Side-chain edits in a minibinder against an Aha1-like domain

The target was an Activator of Hsp90 ATPase homologue 1/2-like C-terminal domain-containing protein from Micromonosporaceae, possibly a single domain of it. The site consisted largely of loops, bordered by helix and strand residues.

Target sequence: MESGRAAVTRIVHLPHSDSEDGDMPQEKTTSATRTATKSTTARKPKPPNYDPFVRHSVTVATDRETAFKVFLENFPQWWPENFRTTKVGAPLGVDPKKGGRLYEIDEQGEEHTFGLIRTVDAPDTLAVGWRLNGFGRIDPDNASEFTVTFVRDGQKKTRVEVEHTHFDRMGTKHAKRVRNGMDKGWPTILASFEKRIKEVTAT

Starting minibinder, 70 residues: MTEEERDLELYKRLYREYDAARAVFWYFHLDHAGAVDLTPEEEARYQRYKREFAAAYSRYIKQRAKVRAQ

Backbone model:
């Protein structure tokens, strides 16, 4: 009798969020973890030892409608390959609507959702729940959030402004490190976006 | 230990190695964001971590496929 334990196979067949799963530090309950976090006395804000906001911008030579569309619908084409959690350069997908996902696709076709689109107010505002933690793992309970605002810059140009917040959801020890890393990373990310804009608007 | 049990144990070990390599790469990446102003020593570490992450992924994903086919 083959010892092809169906149960063992199925357990392993479960997504890599399981047995050794990519949930980091333990099997935290997912949404309930946020609820438990709210039940602590840490609700009262205390002065963090880091600036809780990351803010960066780039001005691109196109109108707001185009900038908005490229940012969201072309996300898979311009998001830097180094900022991918499955492997460098992993293929990406987007469902470009409120409630839609930003996800990576692995070599076996499994989708790994790292962002959840919260707001699509074209051509003005996009908001994304960002589910990557400081270990490059997807953690739905510890999502930070970034908002992108597209502001007309007076002449066929758009100022694209990013504000990334809620790093405190990652716990105090990791929040500062991730916040500082994103503060350094967003300029590179926005440069990649600007490059994409130039590519799609080249004449 | 059966072959399937051995394959599962290897899968678990390879996942842990992949996850560790990912964490090493991600922490370096966050600390040095953008990778454009690295010293030569930092550049060498970045390239090594990138290679180790890719190799660990390749071993992990191959073993995952094997176990899932059982």
């Amino acid at each position: 009798m083959e010892s092809g334990r169906a149960a063992v196979t199925r357990i392993v067949h479960l997504p890599h969020s399981d047995s050794e799963d990519g949930d980091m530090p333990q099997e935290k309950t997912t949404s309930a973890t946020r609820t438990a976090t709210k039940s602590t006395t840490a609700r009262k804000p205390k002065p963090p030892n880091y600036d809780p906001f990351v803010r960066h911008s780039v001005t691109v030579a196109t109108d707001r409608e185009t900038a908005f569309k490229v940012f969201l619908e072309n996300f898979p084409q311009w998001w830097p390959e180094n900022f991918r959690t499955t492997k460098v350069g992993a293929p990406l997908g987007v469902d470009p609507k409120k409630g839609g996902r930003l996800y990576e696709i692995d070599e076996q076709g499994e989708e790994h959702t790292f962002g959840l689109i919260r707001t699509v107010d074209a051509p003005d505002t996009l908001a994304v729940g960002w589910r990557l933690n400081g270990f490059g793992r997807i953690d739905p309970d510890n999502a930070s959030e970034f908002t992108v605002t597209f502001v007309r810059d007076g002449q066929k140009k758009t100022r694209v402004e990013v504000e990334h917040t809620h790093f405190d959801r990652m716990g105090t020890k990791h929040a500062k490190r991730v916040r500082n890393g994103m503060d350094k990373g967003w300029p590179t990310i926005l440069a990649s976006f600007e490059k994409r804009i130039k590519e799609v608007t080249a004449t | 230990m059966t072959e399937e049990e051995r394959d599962l144990e290897l899968y678990k070990r390879l996942y842990r190695e992949y996850d560790a390599a990912r964490a090493v790469f991600w922490y370096f990446h966050l600390d040095h964001a953008g990778a454009v102003d690295l010293t030569p020593e930092e550049e060498a570490r970045y390239q090594r971590y990138k290679r180790e992450f890719a190799a660990a992924y390749s071993r992990y994903i191959k073993q995952r496929a094997k176990v899932r086919a059982q």

All structures here were modeled, and all binding outcomes were predicted from them rather than measured.

In the binder's first helix, Trp26 lay against target Leu132, Phe135 and Gly136, with binder Tyr27, His29 and Leu30 making contacts nearby. In the second helix, Phe53 and Tyr57 covered the target loop around Lys87, while binder Arg64 and Arg68 reached acidic residues on the target's strands. Each variant was made from the best design so far, the incumbent, and compared with it.

K12R left predicted affinity about the same. Neither lysine nor arginine at this first-helix position kept a steady contact with the target, although the pose shifted. The swap preserved the positive charge, and the starting design remained the incumbent.

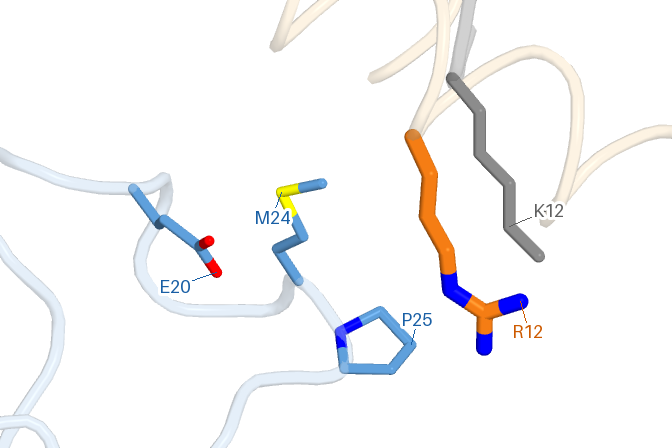
K12R, with the old side chain in gray, the new one in orange, and target Glu20, Met24 and Pro25 in blue. In every panel, a dashed line is a polar contact in that particular model; the text goes by what most predictions agree on, which may be fewer bonds.

W26S was strongly disfavored by the calculation. Tryptophan had rested on target Leu132, Phe135 and Gly136, and with serine the binder could not be placed with confidence. A small hydroxyl side chain probably could not replace the broad nonpolar face that the indole offered this loop.

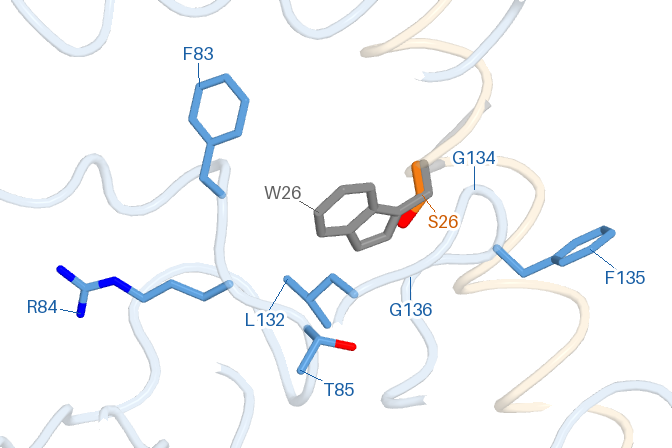
W26S laid onto the earlier pose, near target Leu132, Phe135 and Gly136.

With E4M/F53Y, predicted affinity fell sharply, and no reliable pose emerged. Binder Glu4 had no lasting target contact, whereas Phe53 had packed against target Thr86, Lys87 and Val88. An added hydroxyl that fitted poorly there seemed the likelier cause, but the edits were not tested separately.

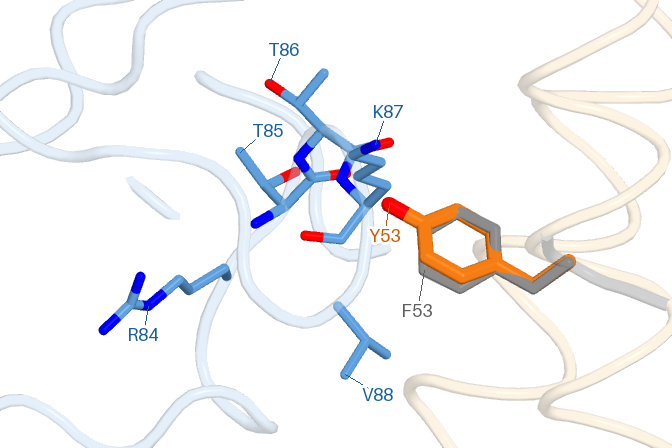
F53Y laid onto the earlier pose, beside target Thr86, Lys87 and Val88.

L8Y/R22L was expected to be a much weaker binder. In the first helix, Leu8 had made no steady contact, and Arg22 had sat close to target Arg137. Removing a charge beside a like charge might ordinarily relieve repulsion, yet this variant had no dependable pose. The starting contacts did not explain the loss.

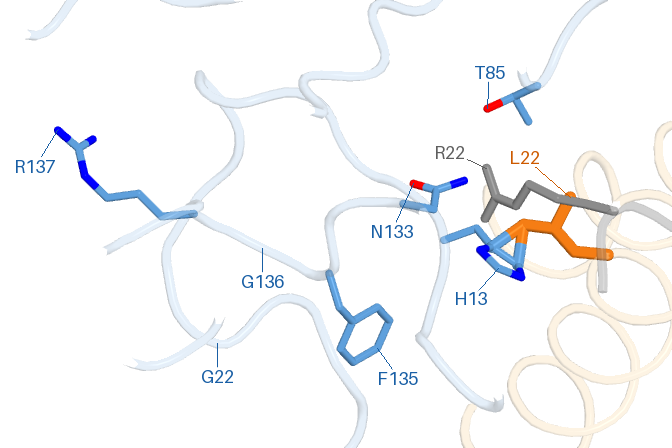
R22L with target Phe135, Gly136 and Arg137.

R22H alone had a negative predicted effect. Shorter, mostly neutral histidine replaced the arginine near target Arg137, and the binder's placement became uncertain. This suggested that arginine supplied something worth more than any repulsion it caused.

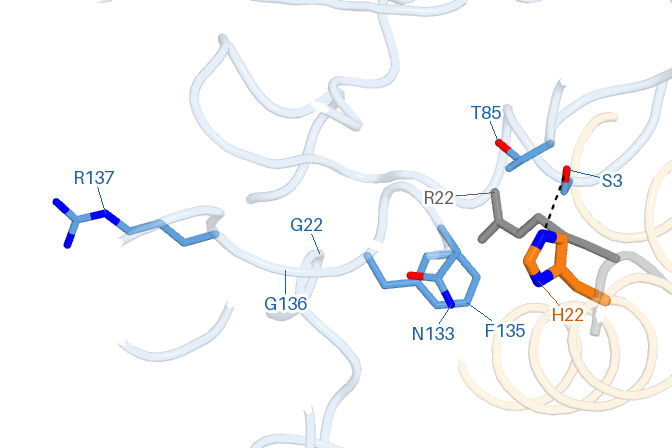
R22H near target Thr85, Phe135 and Arg137.

The calculation heavily disfavored Y15R/D31N, which yielded no trustworthy pose. Binder Tyr15 had only grazed target His16, while binder Asp31 had formed a salt bridge with target Arg177 and a backbone hydrogen bond to Lys184. Neutral asparagine could not keep that charge pairing, though exchanging the aromatic ring at position 15 for a cation may also have mattered.

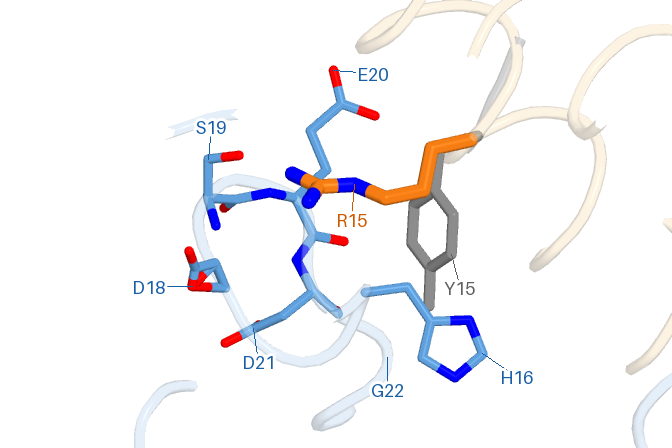
Y15R laid onto the earlier pose, near target His16, Glu20 and Asp21.

Predicted affinity fell steeply with R22A. Cutting the side chain back to a methyl removed the charge beside target Arg137 but left the complex unresolved. Together with the histidine result, this implied that arginine's reach or hydrogen bonding mattered here.

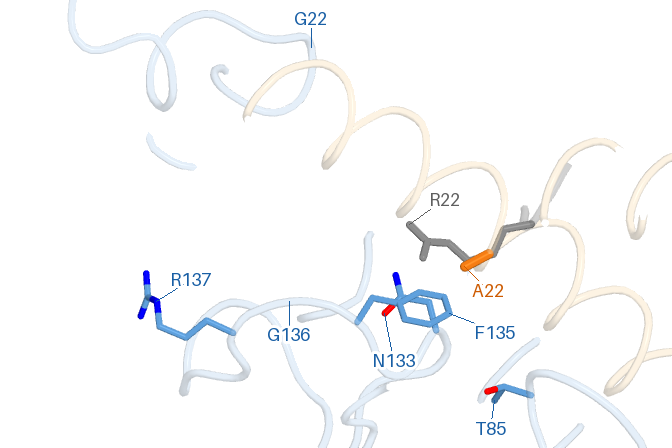
R22A with target Thr85, Gly136 and Arg137.

L30N was expected to bind more weakly. Leucine, near the end of the first helix, had nestled against target Gly134, Val178 and Gly181, and the asparagine variant had no convincing pose. Glycines let a nonpolar side chain approach closely, and a polar amide was probably costly to bury there.

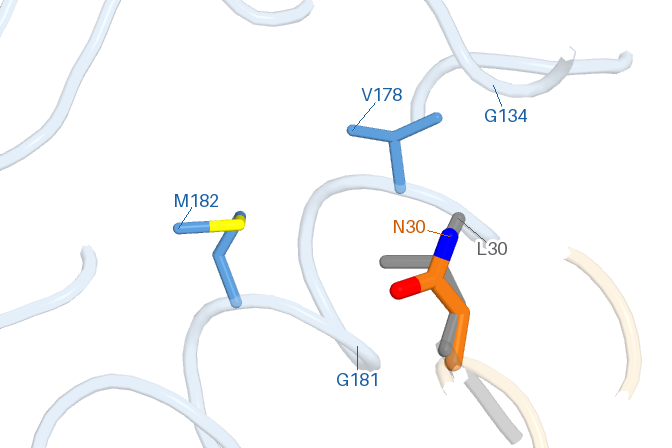
L30N laid onto the earlier pose, beside target Gly134, Val178 and Gly181.

With H29R, predicted affinity rose sharply, and this variant became the incumbent. Histidine had leaned on target Asn82 and Phe83. Arginine kept the Asn82 packing and hydrogen-bonded to the backbone of target Asn82 and Arg84, plausibly because its long side chain could carry donors to the loop's carbonyls. The pose also moved, letting binder Arg22 bond to the backbone of target Phe135 and Gly136. Binder Phe25 lost its contact with target Val88, and binder Tyr27 its bond to target His174.

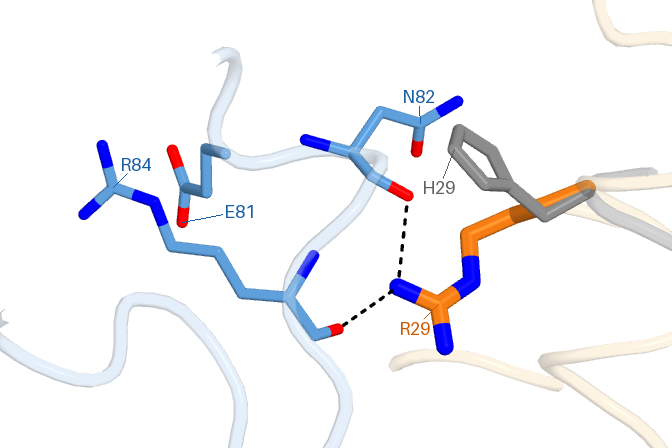
H29R with the old binder laid onto the new pose, beside target Glu81, Asn82 and Arg84.

The predicted effect of R22L/R29S was strongly negative, and the binder's position could not be settled. These edits removed the arginines that bonded to the target backbone around Phe135 and Asn82. Leucine has no side-chain donor and serine little reach, so both loops probably lost their anchors, though each edit's share was unknown.

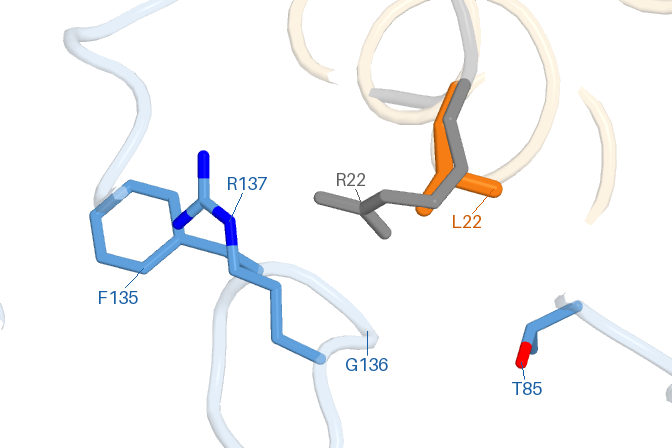
R22L laid onto the earlier pose, near target Thr85, Phe135, Gly136 and Arg137.

Y27V was favored by the calculation and was carried forward. Tyrosine had touched target Leu14, Phe135 and Arg177 and bonded to the backbone of Gly134. Valine kept only the Phe135 and Arg177 packing. In the shifted pose, binder Ala23 met target Phe135 and binder Trp26 met target Phe83, while binder Arg22 traded its backbone bonds for packing on target Thr85. The smaller side chain may have let its neighbors settle better.

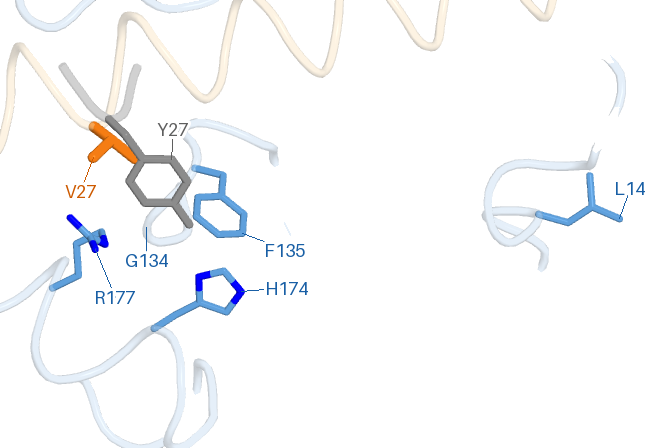
Y27V among target Leu14, Gly134, Phe135 and Arg177.

R16M made no appreciable difference to predicted affinity and was not kept. Neither side chain engaged the target consistently from this first-helix position. The pose moved and binder Ala33 picked up target Phe83, without evident benefit.

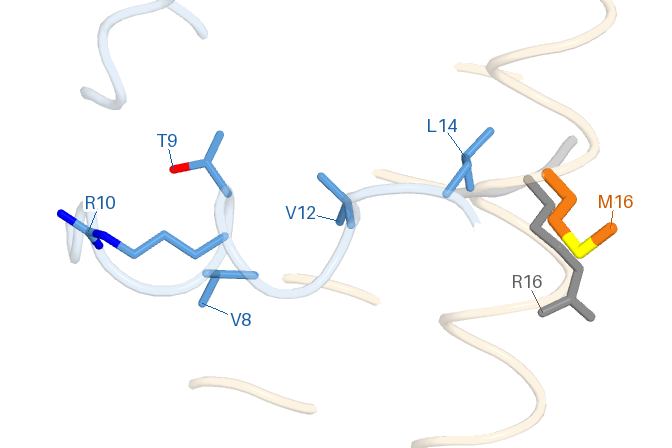
R16M with target Arg10, Val12 and Leu14.

R29W/R64T was disfavored by the calculation. Tryptophan lay against target Asn82 and Phe83 but lacked arginine's bonds to the loop backbone. In the second helix, Arg64 had formed salt bridges with target Asp106 and Glu110 and a hydrogen bond to Gln108, whereas threonine merely brushed target Leu14 and Gln108. Either loss could have contributed.

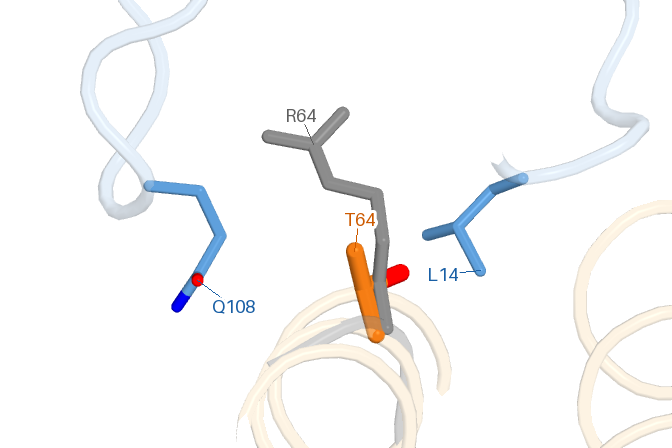
R64T with the old binder laid onto the new pose, near target Leu14 and Gln108.

For R6A/R64D, the predicted effect was roughly neutral, and the incumbent stayed. Binder position 6 had no steady contact before or after. Asp64 gave up arginine's partners but, in a shifted pose, formed a salt bridge with target Arg10, which may have compensated. Arginine was thus replaceable at 64 in this setting, hinting that position 29 contributed to the previous loss.

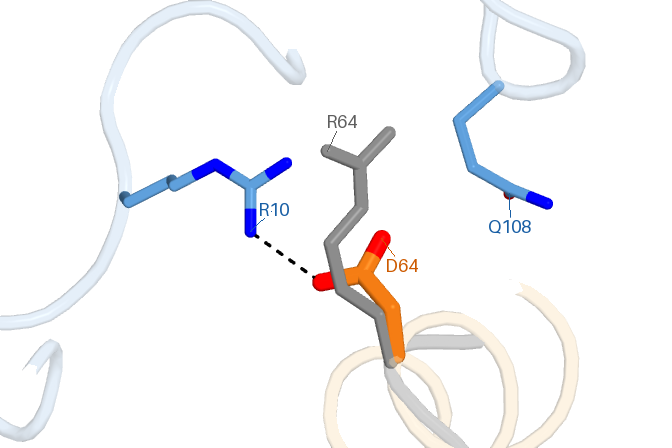
R64D with the old binder laid onto the new pose, near target Arg10 and Gln108.

A33G/Y60H was expected to be a stronger binder and became the incumbent. In the loop between the helices, Gly33 lost alanine's packing on target Lys184 but kept the backbone bond to Thr188. In the second helix, His60 hydrogen-bonded to target Glu20, where tyrosine had found no steady partner. As the pose shifted, binder Gly34 gained a backbone bond to target Asn82, and binder Trp26 reached target Trp130. Loop flexibility, the new histidine bond or both could have accounted for the gain.

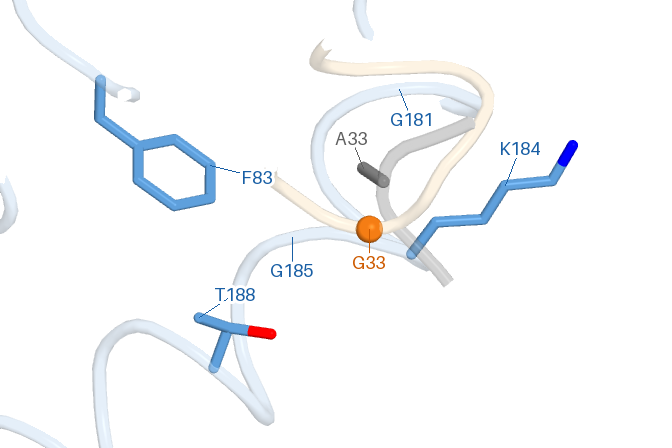
A33G beside target Phe83, Lys184 and Thr188.

Predicted affinity held about level with I61M, which was not retained. Methionine kept isoleucine's packing on target Glu107 and Gln108 and the backbone bond to Gln108, and it also reached Asp106. Extra nonpolar contact with this polar patch apparently added little.

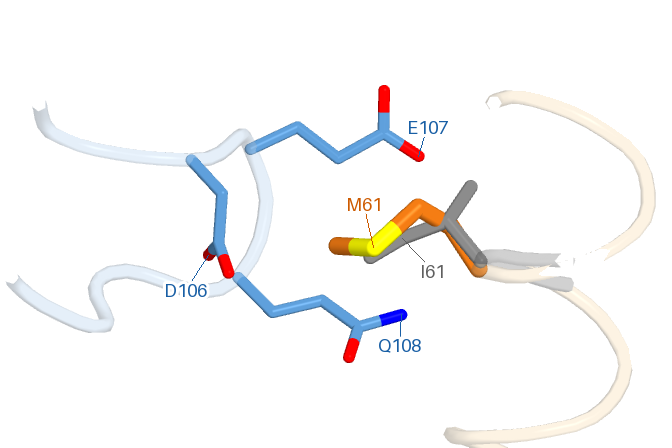
I61M against target Asp106, Glu107 and Gln108.

R29G lowered predicted affinity. Arginine's bonds to the backbone of target Asn82 and Arg84 disappeared, and glycine made no lasting contact in their place. Binder Trp26 also lost its packing on target Thr85 and Trp130, and binder Tyr46 its packing on target Asn82, suggesting that Arg29 helped seat the surrounding residues.

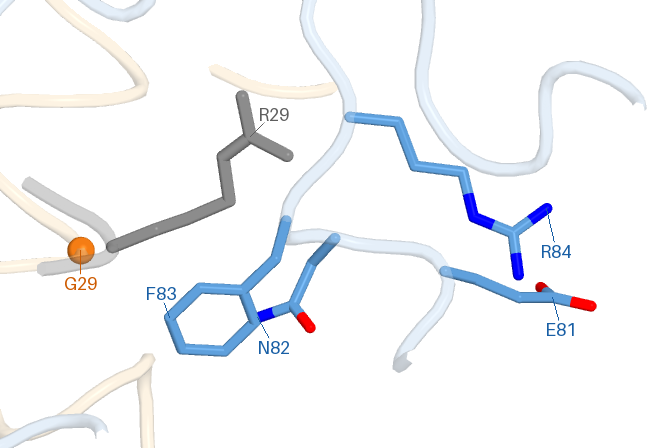
R29G beside target Asn82, Phe83 and Arg84.

The best design overall carried Y27V/H29R/A33G/Y60H. It had a confidently modeled interface and was expected to be a much stronger binder than the start.

Final sequence: MTEEERDLELYKRLYREYDAARAVFWVFRLDHGGAVDLTPEEEARYQRYKREFAAAYSRHIKQRAKVRAQ

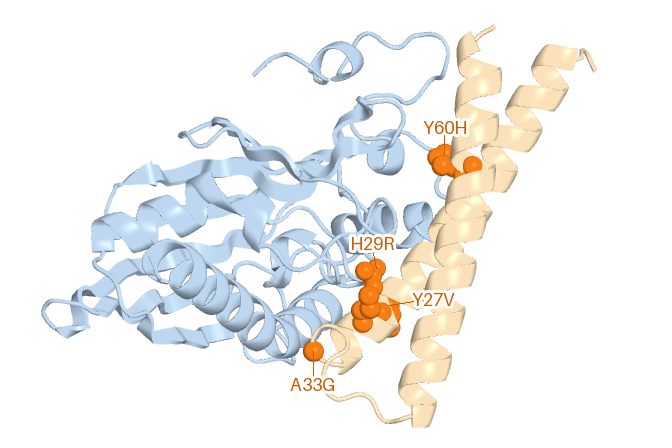
The final complex, with the target in pale blue, the binder in pale orange and the side chains changed from the start as orange spheres.

The predictions favored a binder anchored by its first helix: a broad aromatic at Trp26 against the target loops bearing Phe83 and Phe135, a nonpolar Leu30 beside it, and Arg29 reaching the target backbone at Asn82 and Arg84. They also preferred arginine at binder position 22 despite the nearby like charge, and compact valine over tyrosine at 27. Glycine at 33 and histidine at 60 were favored as a pair, and the case for keeping binder Phe53, Tyr15 and Asp31 likewise rested on paired edits. Binder positions 12, 16 and 61 tolerated the substitutions tried, and 64 accepted an acid that found a new partner. What the predictions most clearly argued against was shrinking Trp26, making Leu30 polar, or replacing the arginines at 22 and 29 with shorter side chains.